Biochemist: The target is the NIF system FeS cluster assembly NifU C-terminal domain-containing protein.

Its sequence: MQEQVQEVLNKLRPFLLRDGGDVELIDVDENGIVLLRLMGACGNCPSSTITLKAGIERALIAEVPGVREIEQVF

The starting minibinder: SPPPSRAQVRKYVDVAIRMFPGYRGELEYAFNNSLERLFALFEEARRMANAHERRILSIQLRRVRQAIRAEQ

Computed backbone of the complex, before any changes:
Amino acid sequence: MQEQVQEVLNKLRPFLLRDGGDVELIDVDENGIVLLRLMGACGNCPSSTITLKAGIERALIAEVPGVREIEQVF
Amino acid sequence: SPPPSRAQVRKYVDVAIRMFPGYRGELEYAFNNSLERLFALFEEARRMANAHERRILSIQLRRVRQAIRAEQ
């Protein structure tokens, strides 16, 4: 599961980098919760962060069997 | 799933330092010397944590336990 999550995040990173942000995978637990750190401009604006978190979560749930939600770490 | 690598455990330590900067010295020492001490520090931090921090630490505690068991 962790490798599949990383692959999806790698596909998203070019879009994040274009906007001055990035994402780091911290962990994926056995319950399908994905710990992510949002960095740069993506991590500094609360409203943009909420929208981006929701978009990443939808992409992961759609692409990786067993992913249930993401949890943002700082 | 396989137990976390040392590099992965380092990520957990960095997350904990960001949440509890005053624990930096203790977390660094535990990481370098004893996973059991690191586990105990994460438990102590969780007792002081808000709901969000507790969820993060609970996930990390389970992973550190896996690393401890793998060393045995």

Structural biologist: Every structure and binding outcome here is a computed prediction, not a measurement.

Biochemist: Does the binder replacement V15F cost us anything in binding to the target?

Structural biologist: Yes, predicted binding falls sharply. V15, in helix 1, nestles against the target's I26 and V73. Phenylalanine is also hydrophobic but probably too bulky here, and no reliable bound arrangement emerges. The starting design remains the baseline.

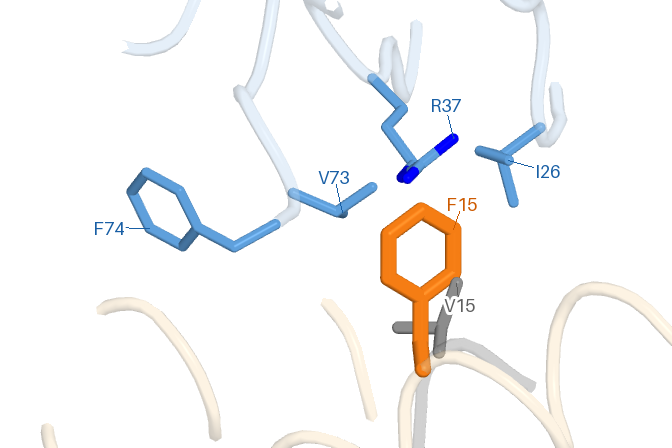
V15F laid onto the earlier pose, with the old side chain gray, the new one orange and target I26, R37, V73 and F74 blue. Only one of the repeated predictions is pictured each time, with dashes for its possible hydrogen bonds; a bond that most other predictions lack is treated as absent in the text.

Biochemist: Does A7E/Y12R/A16I/R18G weaken binding?

Structural biologist: Yes, severely, in the prediction. In helix 1, Y12 hydrogen-bonds to target D27 and R18 lies against target R37 and F74, while neither alanine makes steady contact. The candidate cannot be placed with confidence, and no single replacement can take the blame.

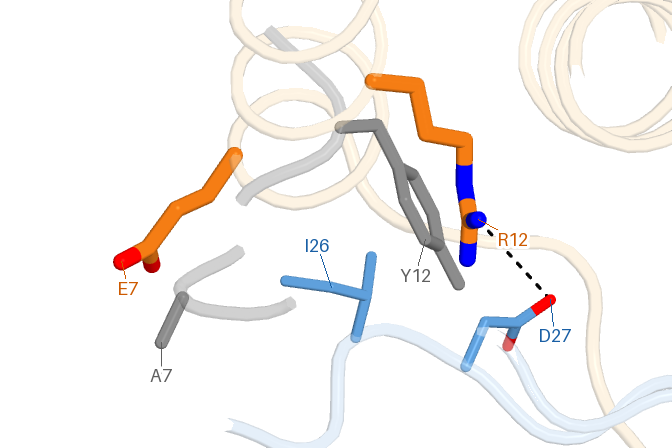
Y12R and A7E with target I26 and D27.

Biochemist: Could R63K cost the binder some of its grip?

Structural biologist: No, the modelled grip stays about as before. In helix 4, lysine preserves arginine's salt bridge to target D27, and also reaches the target's D29 and V28 backbone. Either long, positive side chain seems acceptable. The baseline keeps R63.

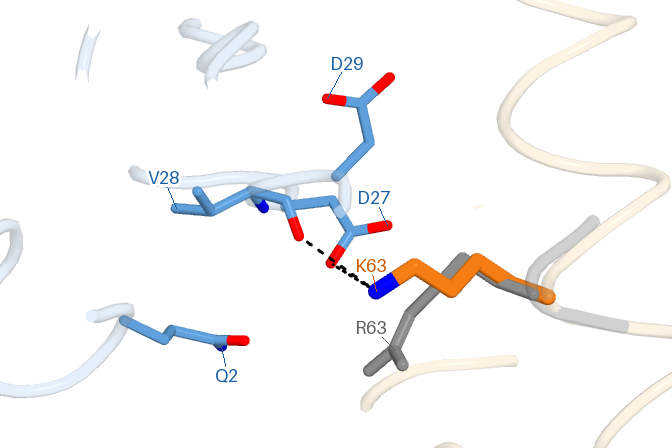
R63K with target Q2, D27, V28 and D29.

Biochemist: Does R18K/M48Q/H52K/R55K cost us any binding?

Structural biologist: Yes, some predicted binding is lost. In helix 4, H52 hydrogen-bonds to the target's E71 and Q72 backbone, and R55 forms a salt bridge with that same glutamate. R18 also touches the target, whereas M48 has no steady contact. With the new complex uncertain, the effects cannot be separated.

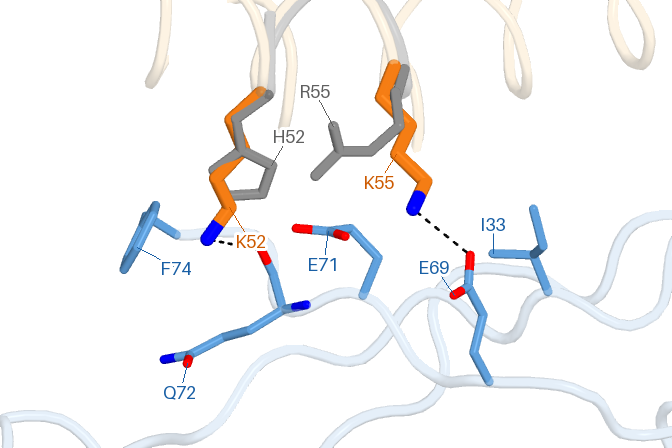
H52K and R55K near target E71, Q72 and F74.

Biochemist: Does A16V weaken binding?

Structural biologist: Yes, it is expected to. A16 has no steady target partner, so contacts don't explain this. A branched valine might disturb helix 1 or its packing within the binder, but there is no dependable complex to check.

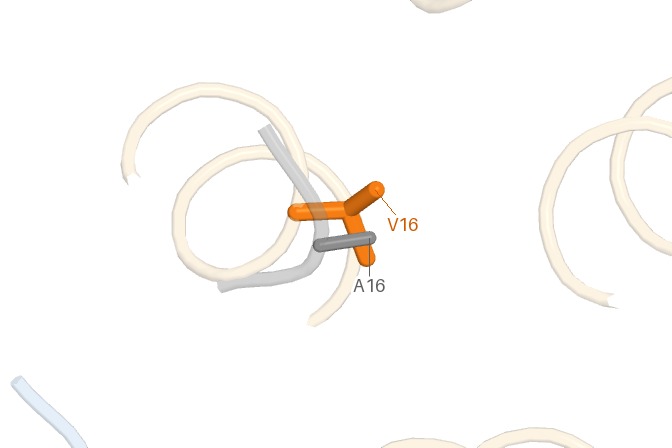
A16V, with no target residue close enough to draw.

Biochemist: Could R18G alone loosen the grip?

Structural biologist: Yes, the computed grip loosens greatly, and the binder's placement becomes uncertain. Although R18 sits near a like charge, target R37, it rests against that residue and target F74. Glycine removes the repulsion, but also sacrifices the packing and may destabilize helix 1.

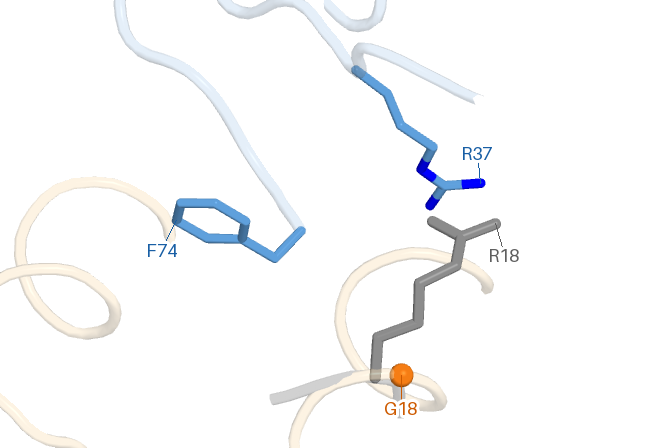
R18G with target R37 and F74.

Biochemist: Is there a binding cost to H52Y?

Structural biologist: Yes, predicted binding drops. H52 lies against target F74 while hydrogen-bonding to the target's E71 and Q72 backbone. Tyrosine's larger ring probably cannot reproduce that geometry, though its own contacts are unresolved.

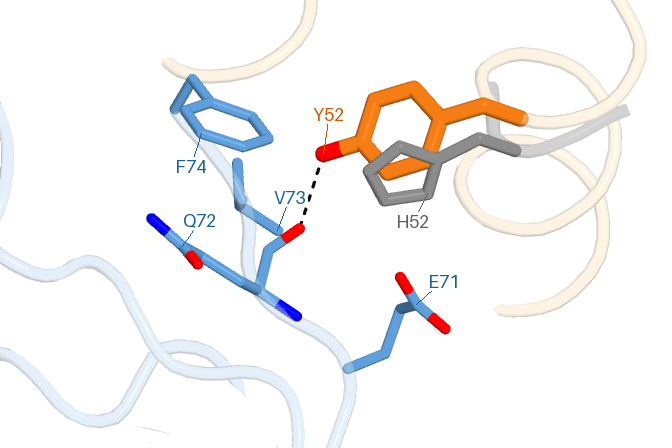
H52Y with target E71, Q72, V73 and F74.

Biochemist: Does Y12F/R18G/A51K/H52K weaken binding?

Structural biologist: Yes, the prediction is weaker, with no trustworthy pose. Y12F deletes the hydroxyl suited to bonding with target D27, and H52K alters the contact with target E71, while A51 has no steady partner. The loss is smaller than with R18G alone, but what softens it is unclear.

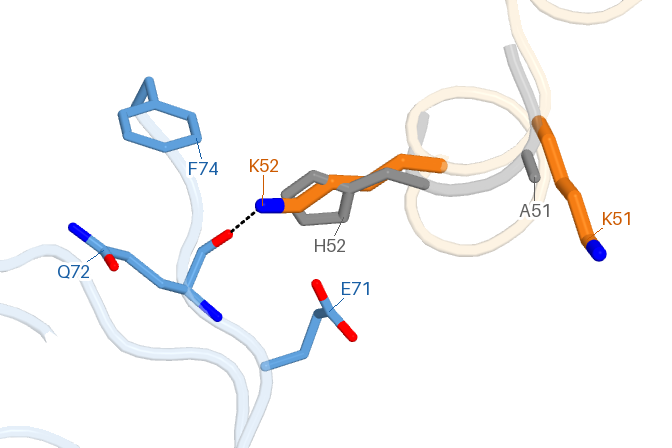
H52K and A51K with target E71, Q72 and F74.

Biochemist: Could Q8Y cost the binder some grip?

Structural biologist: Yes, a great deal of its predicted grip. Q8, in helix 1, hydrogen-bonds to the backbone of target I26. A rigid aromatic side chain probably cannot put a polar group where the flexible glutamine does, and no convincing complex results.

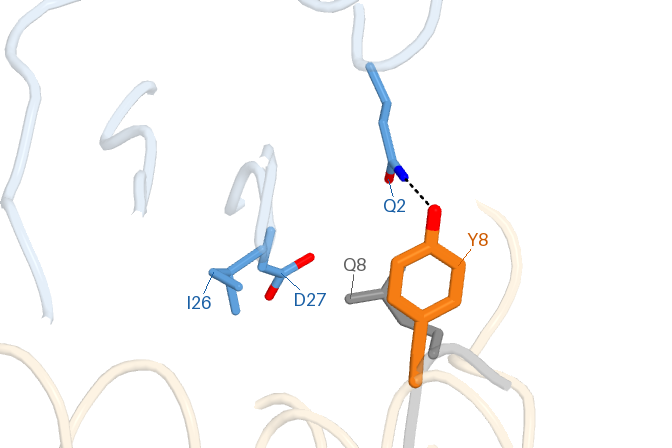
Q8Y with target Q2, I26 and D27.

Biochemist: Does R63H cost us anything?

Structural biologist: Yes, modelled binding declines, and the pose is doubtful. Histidine is shorter than arginine or lysine and mostly neutral, so it probably loses the salt bridge both make to target D27.

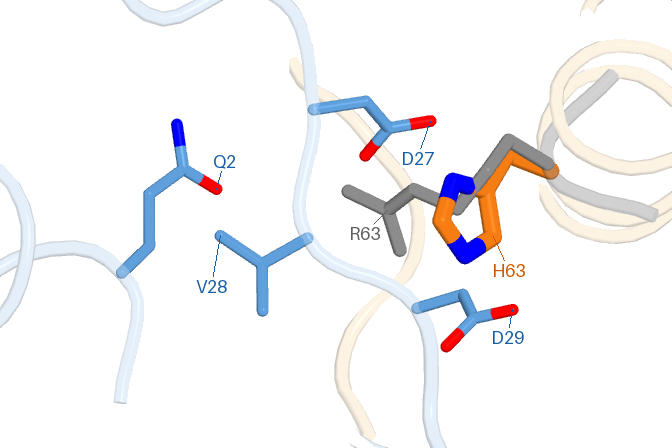
R63H with target Q2, D27, V28 and D29.

Biochemist: Does R18S weaken binding?

Structural biologist: Yes, though the predicted loss is smaller than with glycine. The binder again lacks a clear placement. Serine is probably too short to reach target R37 and F74, but may preserve the helix somewhat better than glycine.

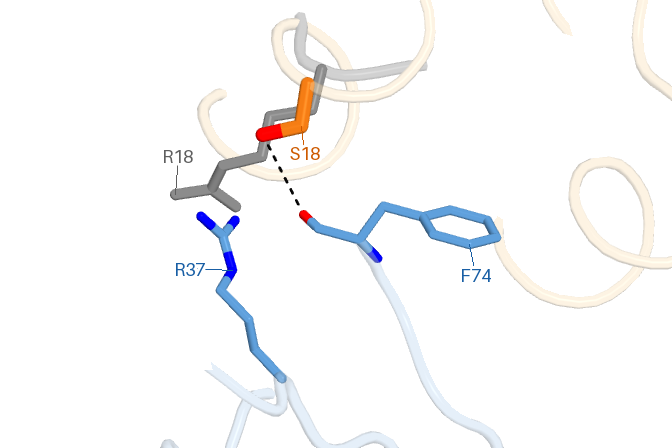
R18S with target R37 and F74.

Biochemist: Could R62K loosen the binder's hold?

Structural biologist: No, the computed hold is about the same. R62, in helix 4, forms a salt bridge with target D29, whereas lysine only grazes target E30. That bridge appears dispensable, but without a gain the baseline keeps R62.

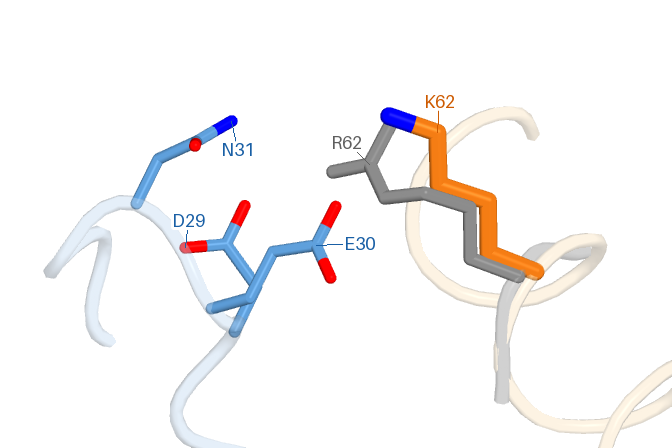
R62K with target D29, E30 and N31.

Biochemist: Does E44D cost us any binding?

Structural biologist: No, predicted binding holds. This helix 3 position makes no steady target contact with either residue, and the shorter side chain keeps its negative charge. The baseline is still the starting design.

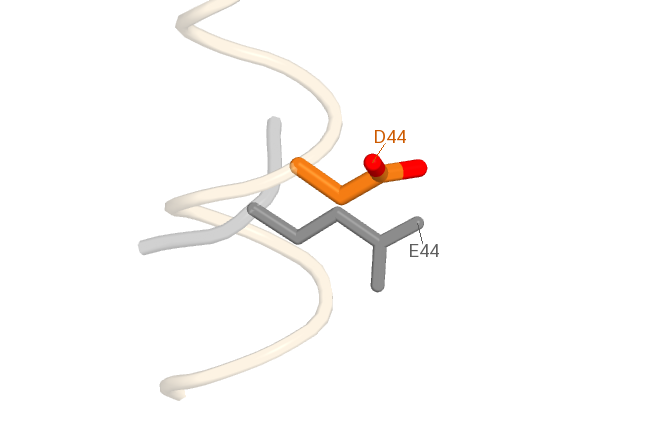
E44D, with no target residue near enough to show.

Biochemist: Does Q60M weaken binding?

Structural biologist: No, it strengthens predicted binding. Q60, in helix 4, brushes target I26 and L35, and methionine brushes only L35. Elsewhere, binder Q8 gains a hydrogen bond to target Q2. A nonpolar side chain may suit this hydrophobic neighborhood better, though its direct contacts explain little. Q60M joins the baseline.

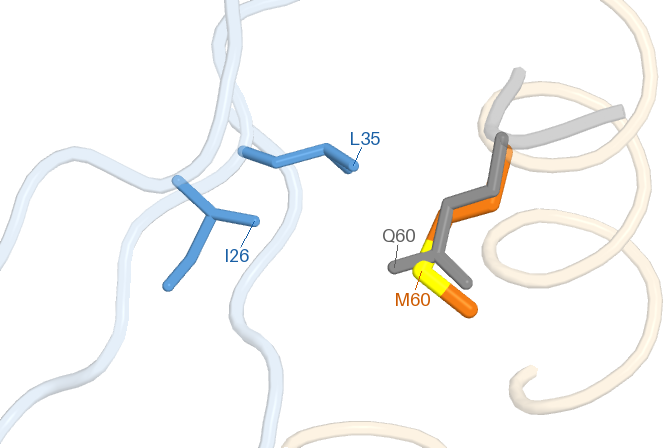
Q60M with target I26 and L35.

Biochemist: Could Q8R cost this new baseline some grip?

Structural biologist: No, the modelled grip tightens. Arginine keeps the hydrogen bonds to the target's Q2 and I26 backbone, lies along target I26 and D27, and adds a salt bridge to D27. Unlike tyrosine, it offers flexible reach and a complementary charge, which plausibly explains the gain. Binder K11 also gains a salt bridge to target E24, while binder R63 loses its packing against D27 but keeps the charge pairing. Q8R is carried forward.

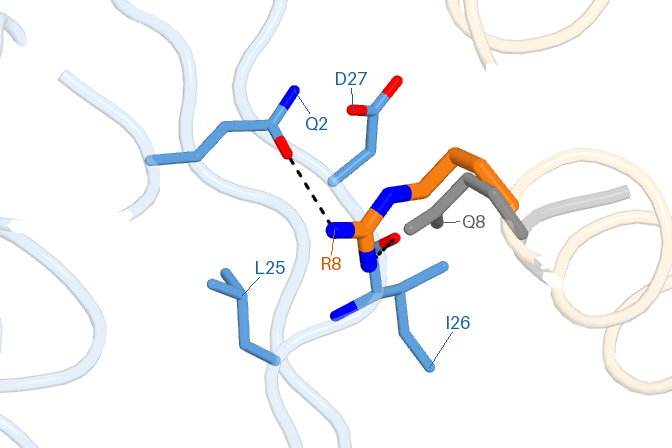
Q8R with target Q2, L25, I26 and D27.

Biochemist: Does R18K/R55N/R63V/Q66N cost us anything in binding?

Structural biologist: Yes, the predicted loss is large, leaving no credible pose. R55N and R63V remove the charges paired with target E71 and D27. R18K alters the side chain lying against target F74, and Q66N shortens one that skims target E30. The lost salt bridges are plausible causes, but neither is isolated here.

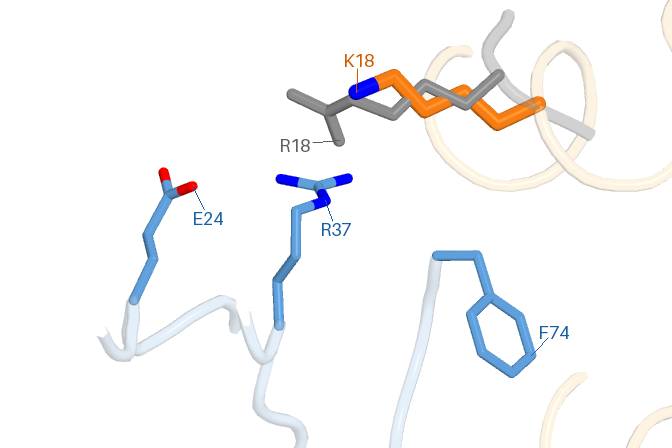
R18K with target E24, R37 and F74.

Biochemist: Does R37A, at the binder's own position 37, weaken binding?

Structural biologist: No, binding looks unaffected in the model. Neither arginine nor alanine steadily touches the target from this spot in helix 3. The replacement is not kept.

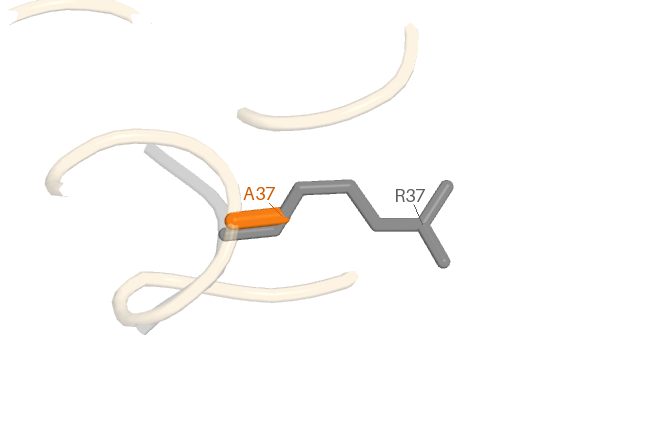
Binder R37A, with no target residue close enough to draw.

Biochemist: Could G25D/Y29A/A45L/H52K cost the binder some grip?

Structural biologist: No, the predicted grip tightens, and all four enter the baseline. Like histidine, K52 touches target F74 and bonds to the target's Q72 backbone, but it turns the hydrogen bond with target E71 into a salt bridge, despite the like charge of target K53 nearby. Binder I59 also gains contact with E71. Positions 25 and 29 in helix 2 and 45 in helix 3 have no steady target contacts before or after. The new bridge is an attractive explanation, but H52K also appears in two weaker candidates and never alone, so the credit belongs to the set.

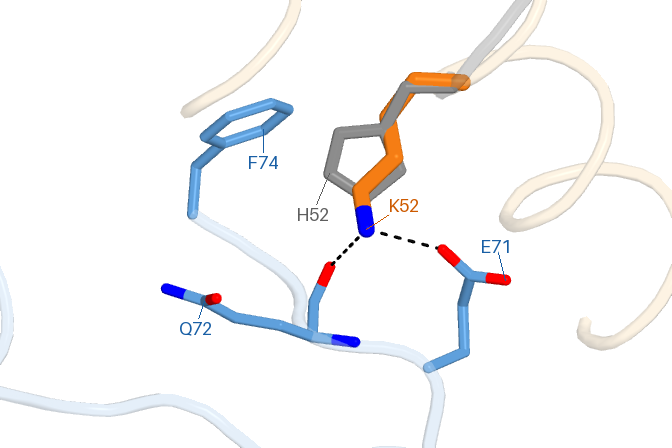
H52K with target E71, Q72 and F74.

Biochemist: Does R55G cost us any binding?

Structural biologist: Yes, computed binding falls steeply. The salt bridge from R55 to target E71 disappears, and glycine makes no steady contact in its place. It may also loosen helix 4. Binder K52 apparently cannot compensate, so R55 stays.

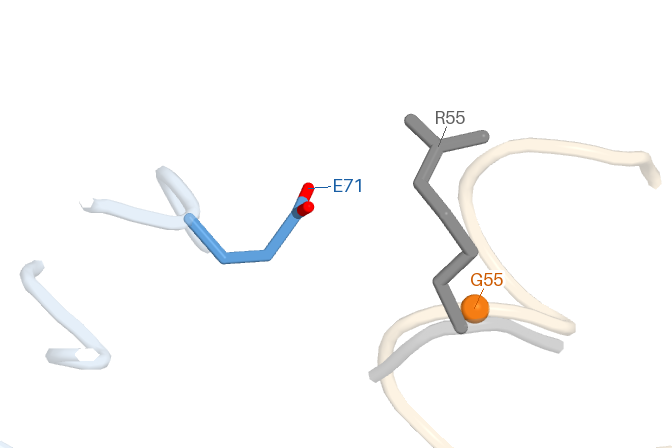
R55G with target E71.

Biochemist: Which design comes out best overall?

Structural biologist: The one carrying Q8R/G25D/Y29A/A45L/H52K/Q60M. It is predicted to bind far better than the start, with a confidently modelled interface.

Its sequence: SPPPSRARVRKYVDVAIRMFPGYRDELEAAFNNSLERLFALFEELRRMANAKERRILSIMLRRVRQAIRAEQ

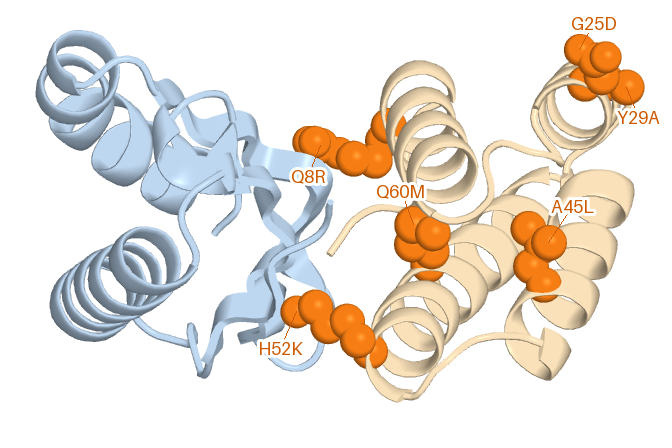
The whole final complex, with the target pale blue, the binder pale orange and side chains that differ from the start as orange spheres.

Biochemist: So what does this target want from a binder?

Structural biologist: The predictions favor a close-fitting hydrophobic center presented by helices 1 and 4. Binder V15 meets target I26 and V73, binder I56 meets V73, and binder I59 meets target I33 and L35. Position 15 seems to need a compact side chain, and methionine is preferred to glutamine at 60.

Around that center, they favor long, positive side chains facing the target's acids: binder R8 and R63 at D27, K11 at E24, and K52 and R55 at E71. R8, K11 and K52 also hydrogen-bond to the target's backbone, and binder Y12 to target D27. Lysine is tolerated at binder positions 62 and 63. Binder R18 is worth keeping against target R37 and F74, despite the like charge.

They argue against large aromatics at binder positions 8, 15 and 52, valine at 16, glycine or serine at 18, histidine at 63 and glycine at 55.